# A nanobody facing a DUF6894 family protein

The target is a DUF6894 family protein from unclassified Bradyrhizobium, possibly one domain of a longer chain. The binder is a nanobody, a single antibody domain that reaches out with three loops, CDR1 to CDR3. Both chains are numbered sequentially, without an antibody scheme.

Target sequence: MSLFYFDIWDGESLVVDEEGLDLASRRAAEIEAALSLADIAKQLEPFDSSDGLAIIVRDASGPVSRATFIGERVRQVN

Starting binder sequence: DVQLQASGGGSVQAGGSLRLSCVASQNISSFSSLGWYRQVPGSQRERVALIVRRFILYAGSVEGRFTISRDNAKNSIYLQMNNLKPEDSAVYYCRAYKGSWYWGQGTQVTVSS

Predicted complex (target, then binder):
Amino acid sequence: MSLFYFDIWDGESLVVDEEGLDLASRRAAEIEAALSLADIAKQLEPFDSSDGLAIIVRDASGPVSRATFIGERVRQVN
Amino acid sequence: DVQLQASGGGSVQAGGSLRLSCVASQNISSFSSLGWYRQVPGSQRERVALIVRRFILYAGSVEGRFTISRDNAKNSIYLQMNNLKPEDSAVYYCRAYKGSWYWGQGTQVTVSS
């Protein structure tokens, strides 16, 4: 178990995670970031969703991963 | 099926405070997303405050003035609104996710100068 922090870039500002979350591995942290990102994107959807939405995963030594939402806009390709 | 009941709206003078409540018909401890949105007539609903998993996000226009919270024992979500401005006048809606999206009926907030 290691402590990972999840900072959120919501398109305008960075929300720094000061509490962190104990997880089994970096891969577990990346999965948590992806799940959190998806949930945040769903909540933002009713208005101006930022394509820059991202979560930066940090451990004790600093940033180790970045998850970004790029769920793409291929709709209306007809 | 989940029902959300928002209340606590009203009229206040600028600088005043209101506390909105949203009571869920089911246990909210399993919801992955809870939030407050607002809408001025003729505009789209805009984000005010979100609890997503363990994160809390605020719209920039309300940061430092509004506080979202939850009380799992009462199946309730709250929005404490301080230092209200006329620009905060809107219908406020609570929203939650548990397998599907659920919206509360709105509660009107009116801030007069």

The site joins a helix to nearby strands and loops. It mixes greasy residues (F6, I8, I40), acids (D10, D17, E32, D39) and a polar stretch around K42 and Q43. All structures here are computer models, and every binding effect is a prediction scored from them, not a measurement. Each mutant is compared with the working design, the best one so far.

## CDR1 and CDR2 beside F6, I8 and K42

Q: What happens with S32E + F55Y? In the starting binder, S32 in CDR1 has no steady contact with the target, while F55 in CDR2 packs against target F6, I8 and S36.

A: Predicted binding is far stronger, and this mutant becomes the working design. E32 forms a salt bridge with target K42, and Y55 keeps its old neighbors while adding I40. Opposite charges pairing at K42 probably help, but the two changes arrive together and cannot be ranked.

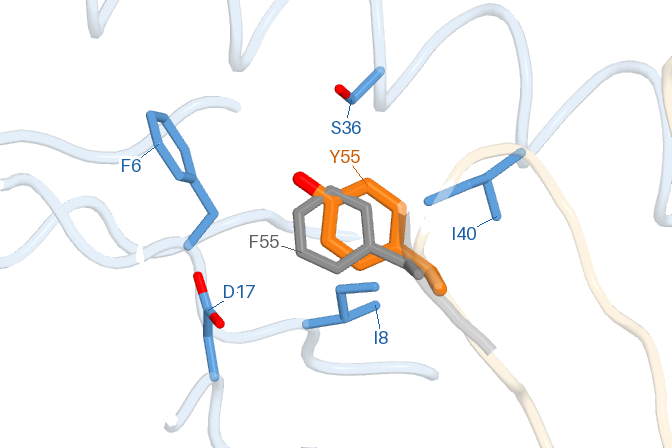
Close-up of F55Y, with the old side chain gray, the new one orange and target residues F6, I8, D17, S36 and I40 blue. In every panel, a dashed line is a polar contact in that particular model; a bond that most other predictions lack is treated as absent in the text.

Q: What does Y55M + Y97L do? Binder Y55 lies against target F6, I8, S36 and I40, and Y97 in CDR3 rests on K42 and Q43.

A: This mutant is expected to reduce affinity greatly, so the working design stays. The model finds no trustworthy placement, leaving no new contacts to read. Losing the aromatic ring at 55 may matter, though the pair hides which change does the harm.

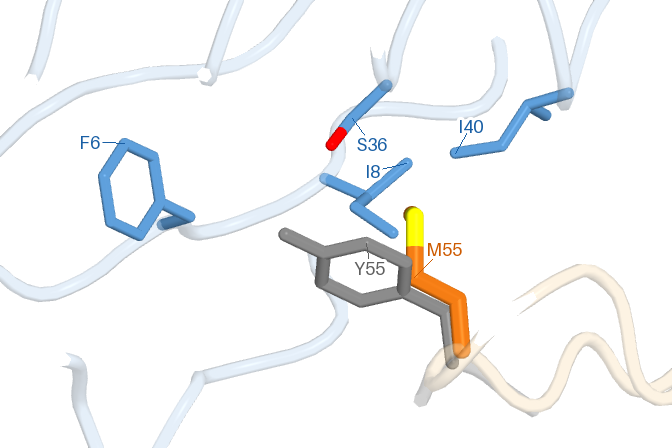
Close-up of Y55M, laid onto the earlier design's pose, with target residues F6, I8, S36 and I40.

Q: Can position 59 in CDR2 take a large side chain, as in A59Y? The small A59 makes no steady contact with the target.

A: Predicted binding is much weaker, and the working design is kept. The modelled interface is too uncertain to show where Y59 goes. A bulky ring replacing a tiny side chain probably crowds this spot.

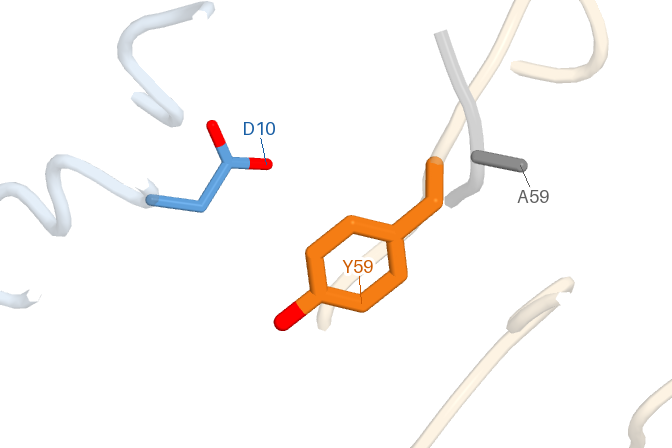
Close-up of A59Y, with target residue D10.

## Charged and polar contacts along the helix

Q: How does R53S + Y97S compare? Binder R53 in CDR2 forms salt bridges with target E32 and D39 and packs on S36, while Y97 packs on K42 and Q43.

A: Predicted binding is about the same, so the working design does not change. S53 loses its steady contacts, while S97 hydrogen-bonds to Q43. The binder's own E32 also lets go of K42. One change may offset the other, but the pair cannot show it.

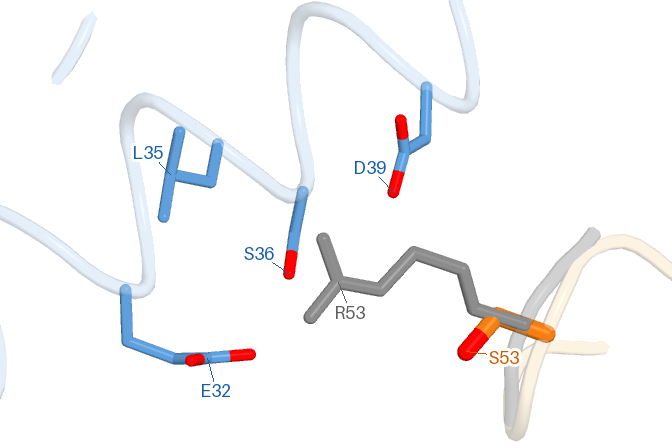
Close-up of R53S, with target residues E32, L35, S36 and D39.

Q: What if CDR2 gains positive charge through Y55R + Y58R? Y55 packs on target F6, I8, S36 and I40, and Y58 only grazes D10.

A: A large loss of affinity is expected, and the working design stands. No dependable pose emerges for either arginine. Charge probably sits badly among the greasy residues near 55, although the part played by Y58R remains unknown.

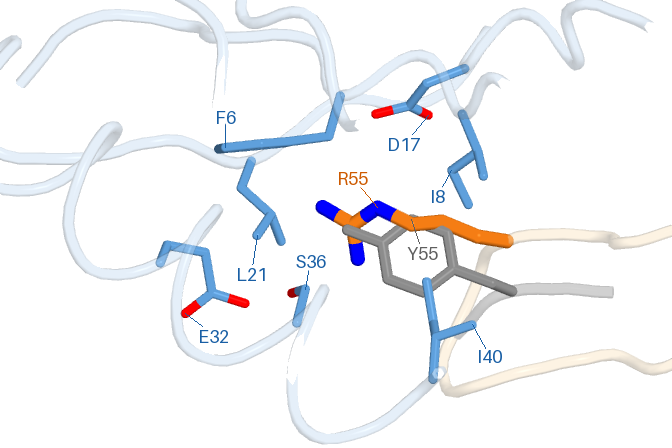
Close-up of Y55R, with target residues F6, I8, D17, L21, E32, S36 and I40.

Q: What follows from E32D + Y97I? Binder E32 holds a salt bridge with target K42, and Y97 packs on K42 and Q43.

A: Predicted binding drops sharply, and the mutant is set aside. Its contacts cannot be read with confidence. Aspartate keeps the negative charge but is shorter, so it may reach its partner less well; the blame could equally lie with Y97I.

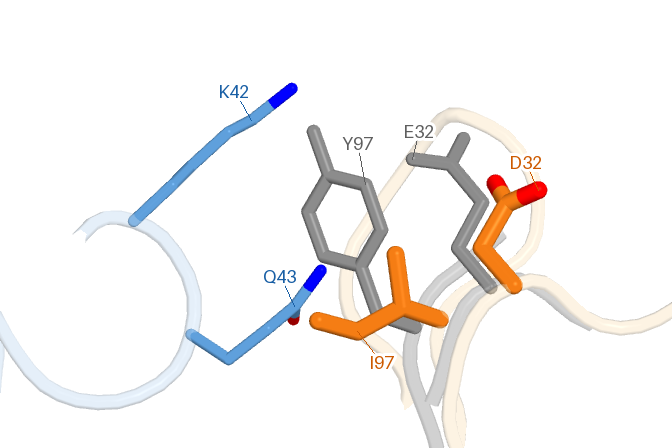
Close-up of Y97I and E32D, with target residues K42 and Q43.

## From I8 to Q43 and D17

Q: Does an aromatic ring suit position 57, as in L57F? L57 in CDR2 packs on target I8.

A: The mutant is predicted to bind far more weakly, leaving the working design in place. F57 touches I8, D10 and I40, yet binder Y37 loses its packing on F47 and R47 its packing on D48. The larger ring may disturb those neighbors, which would outweigh its own added contacts.

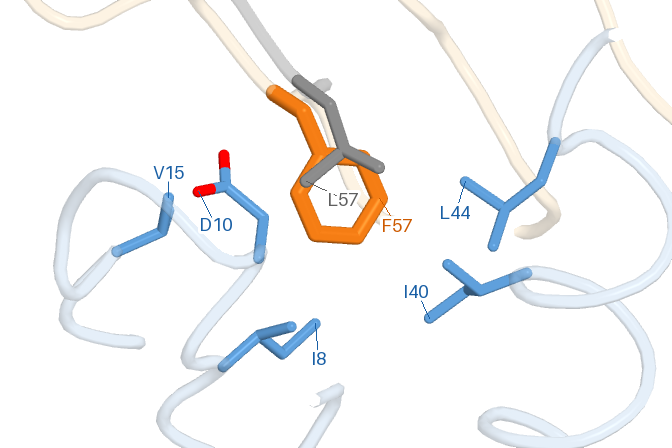
Close-up of L57F, with target residues I8, D10, V15, I40 and L44.

Q: How does S33Q fare in CDR1? S33 is small and polar, and it both hydrogen-bonds to and packs against target Q43.

A: This change is expected to reduce affinity by a wide margin, so S33 remains. The model gives no clear view of Q33. Since glutamine is also polar, its greater size is the likelier problem.

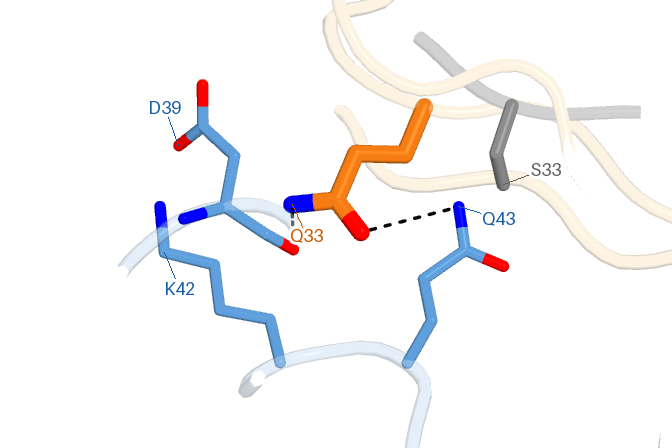
Close-up of S33Q, with target residues D39, K42 and Q43.

Q: What does R54M change in CDR2? R54 forms a salt bridge with target D17 and packs on L21.

A: Predicted binding is much weaker, and the working design keeps its arginine. M54 still packs on L21 and adds F6, but it has no charge to pair with D17. That missing salt bridge is the probable cause.

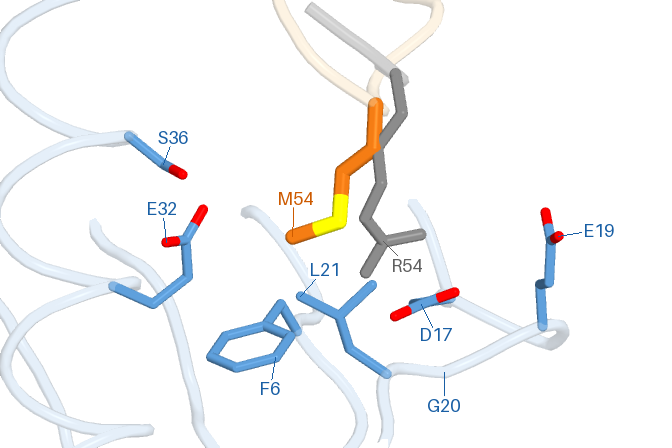
Close-up of R54M, with target residues F6, D17, E19, G20, L21, E32 and S36.

Q: And R54M + Y97E? R54 again starts with its D17 salt bridge and L21 packing, and Y97 with its packing on K42 and Q43.

A: Affinity is again expected to fall steeply, and the mutant is not adopted. No reliable interface appears. R54M does comparable damage alone, presumably by removing the charge facing D17, so this pair says little about glutamate at 97.

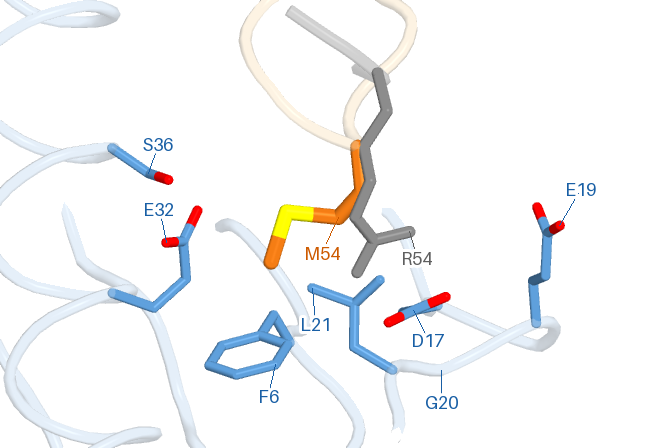
Close-up of R54M in the mutant that also carries Y97E, with target residues F6, D17, E19, G20, L21, E32 and S36.

## L50 and CDR3 near Q43 and E45

Q: What does L50T do? L50 in CDR2 packs on target Q43.

A: Predicted binding is weaker, and the working design holds. T50 has no steady contact. Elsewhere, Y37 gains a hydrogen bond to D48 and R95 a salt bridge with E45, but these do not rescue the mutant. Threonine is smaller than leucine and probably fills the space less well.

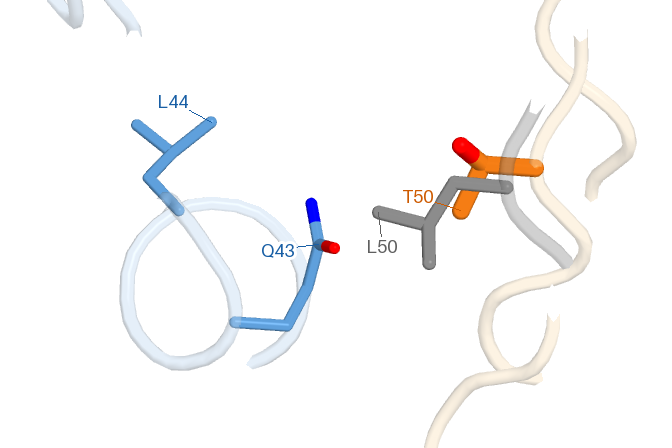
Close-up of L50T, with target residues Q43 and L44.

Q: What about L50S + Y97W? L50 packs on Q43, and Y97 packs on both K42 and Q43.

A: The prediction is a large loss of binding, with no change to the working design. Neither new side chain can be placed confidently. Serine is smaller still than threonine, which may explain part of the loss, but the effect of Y97W is not isolated.

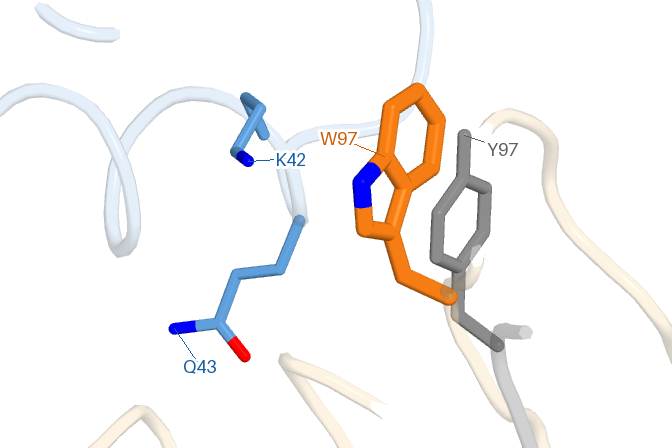
Close-up of Y97W, with target residues K42 and Q43.

Q: Does L50V, which keeps a greasy side chain, behave differently? The starting contact is once more L50 against Q43.

A: It is expected to reduce affinity, so leucine stays. V50 makes no steady contact, and Y55 loses its packing on I40. Because valine is still greasy, lost size is a likelier reason than lost greasiness.

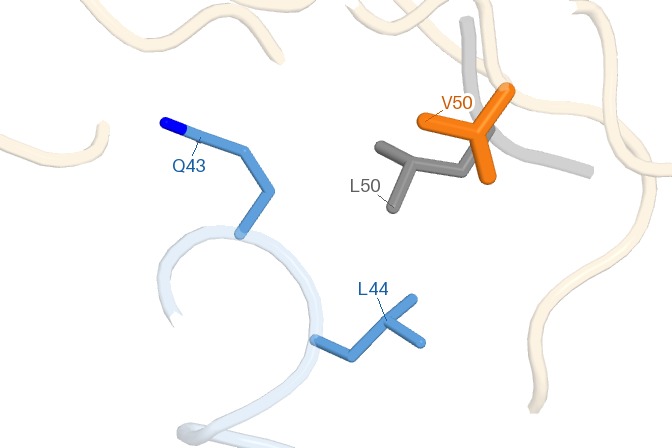
Close-up of L50V, with target residues Q43 and L44.

Q: What is the effect of L50Q + R95S? L50 packs on Q43, while R95 in CDR3 hydrogen-bonds to the backbone of Q43 and E45.

A: Much weaker binding is predicted, and the mutant is dropped. Its pose is too doubtful to interpret. Serine is probably too short to replace arginine's reach, but L50Q may contribute as well.

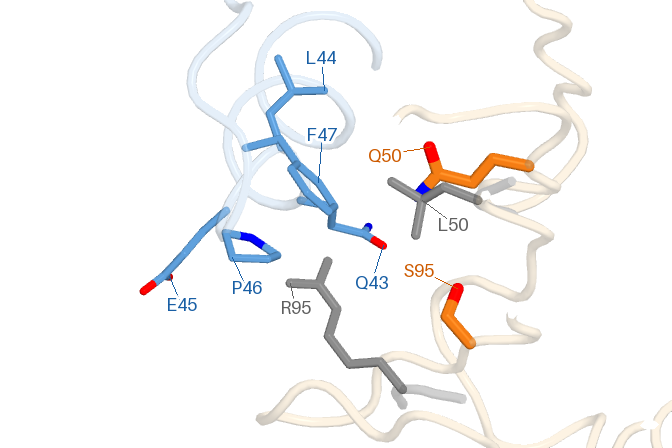
Close-up of L50Q and R95S, with target residues Q43, L44, E45, P46 and F47.

## Positions 52 and 97 beside D39 and K42

Q: What does V52Y bring to CDR2? V52 packs on target D39, I40 and Q43.

A: Predicted binding is stronger, and this mutant becomes the working design. Y52 keeps all that packing and adds a hydrogen bond to D39. Tyrosine's mix of ring and polar group probably suits this spot. Binder E32 meanwhile trades its K42 salt bridge for a hydrogen bond to Q43, although it now lies near the like-charged D39.

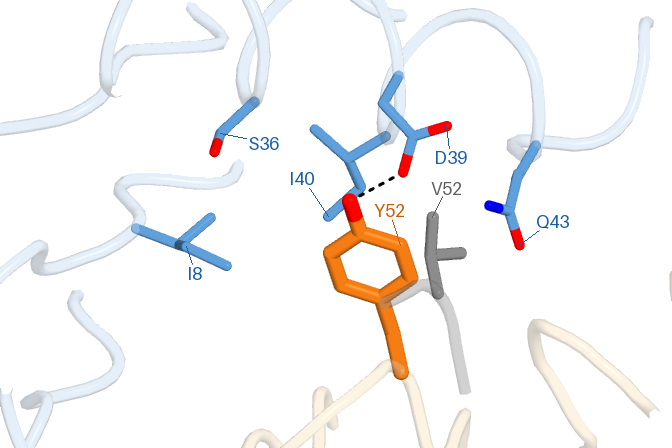
Close-up of V52Y, with target residues I8, S36, D39, I40 and Q43.

Q: What happens with Y97R in CDR3? Y97 packs on K42 and Q43.

A: The change is expected to enhance affinity, and it joins the working design. R97 still packs on K42, despite the like charge, but leaves Q43. R95 regains a hydrogen bond to the backbone of E45. These contacts do not clearly explain the gain.

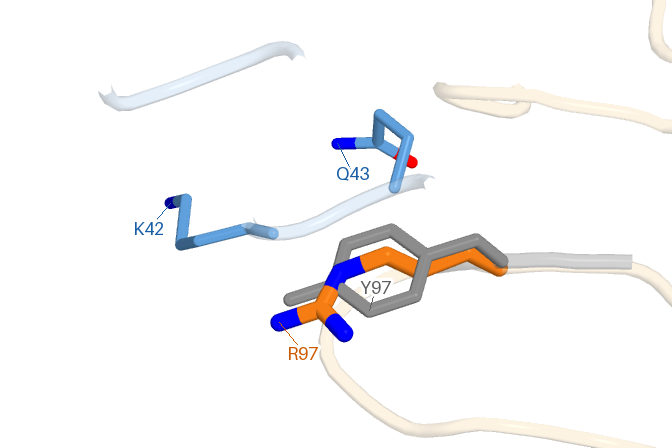
Close-up of Y97R, with target residues K42 and Q43.

## The whole interface

The overall best design carries S32E, F55Y, V52Y and Y97R. Its predicted binding is far stronger than the starting binder's, and its modelled interface earns moderate confidence.

Final binder sequence: DVQLQASGGGSVQAGGSLRLSCVASQNISSFESLGWYRQVPGSQRERVALIYRRYILYAGSVEGRFTISRDNAKNSIYLQMNNLKPEDSAVYYCRARKGSWYWGQGTQVTVSS

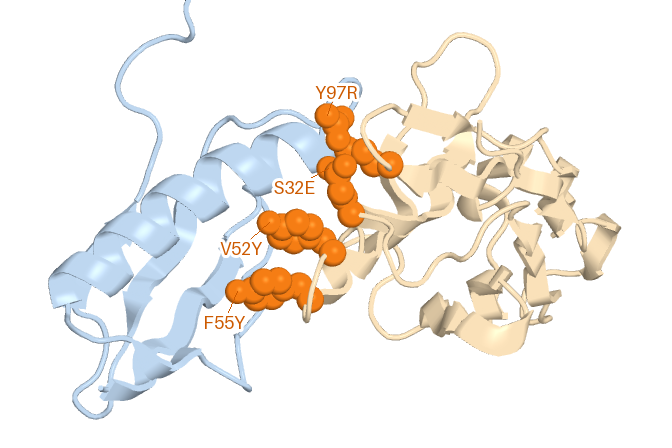
The whole final complex, target pale blue and binder pale orange, with the side chains that differ from the start as orange spheres.

## What this target wants from a binder

The predictions favor a CDR2 that matches each part of the site. Position 54 wants a positive charge for target D17, since methionine fails there even while keeping greasy contacts. Position 52 favors tyrosine, which can pack on I40 and hydrogen-bond to D39. Tyrosine also serves at 55, near I8 and V15; methionine and arginine do poorly there, but only in paired changes.

Size matters too. Leucine is favored at 50 over threonine and valine, though its Q43 packing is absent from the final model, so that contact alone cannot be the reason. Leucine also beats phenylalanine at 57. Small residues are favored at 33, where serine hydrogen-bonds to Q43, and at 59.

Around K42 and Q43 the lessons are less certain. Glutamate at 32 belongs to a strong pair of changes, but its partner shifts between models. Arginine at 97 is favored on its own, for reasons the contacts leave open. Arginine at 95 reaches the target's backbone, yet is tested only alongside L50Q. R53 pairs with target E32, but its loss is tolerated when Y97S comes with it.

What to avoid, then, is added bulk at 33, 57 or 59, a trimmed side chain at 50, and loss of the charge at 54.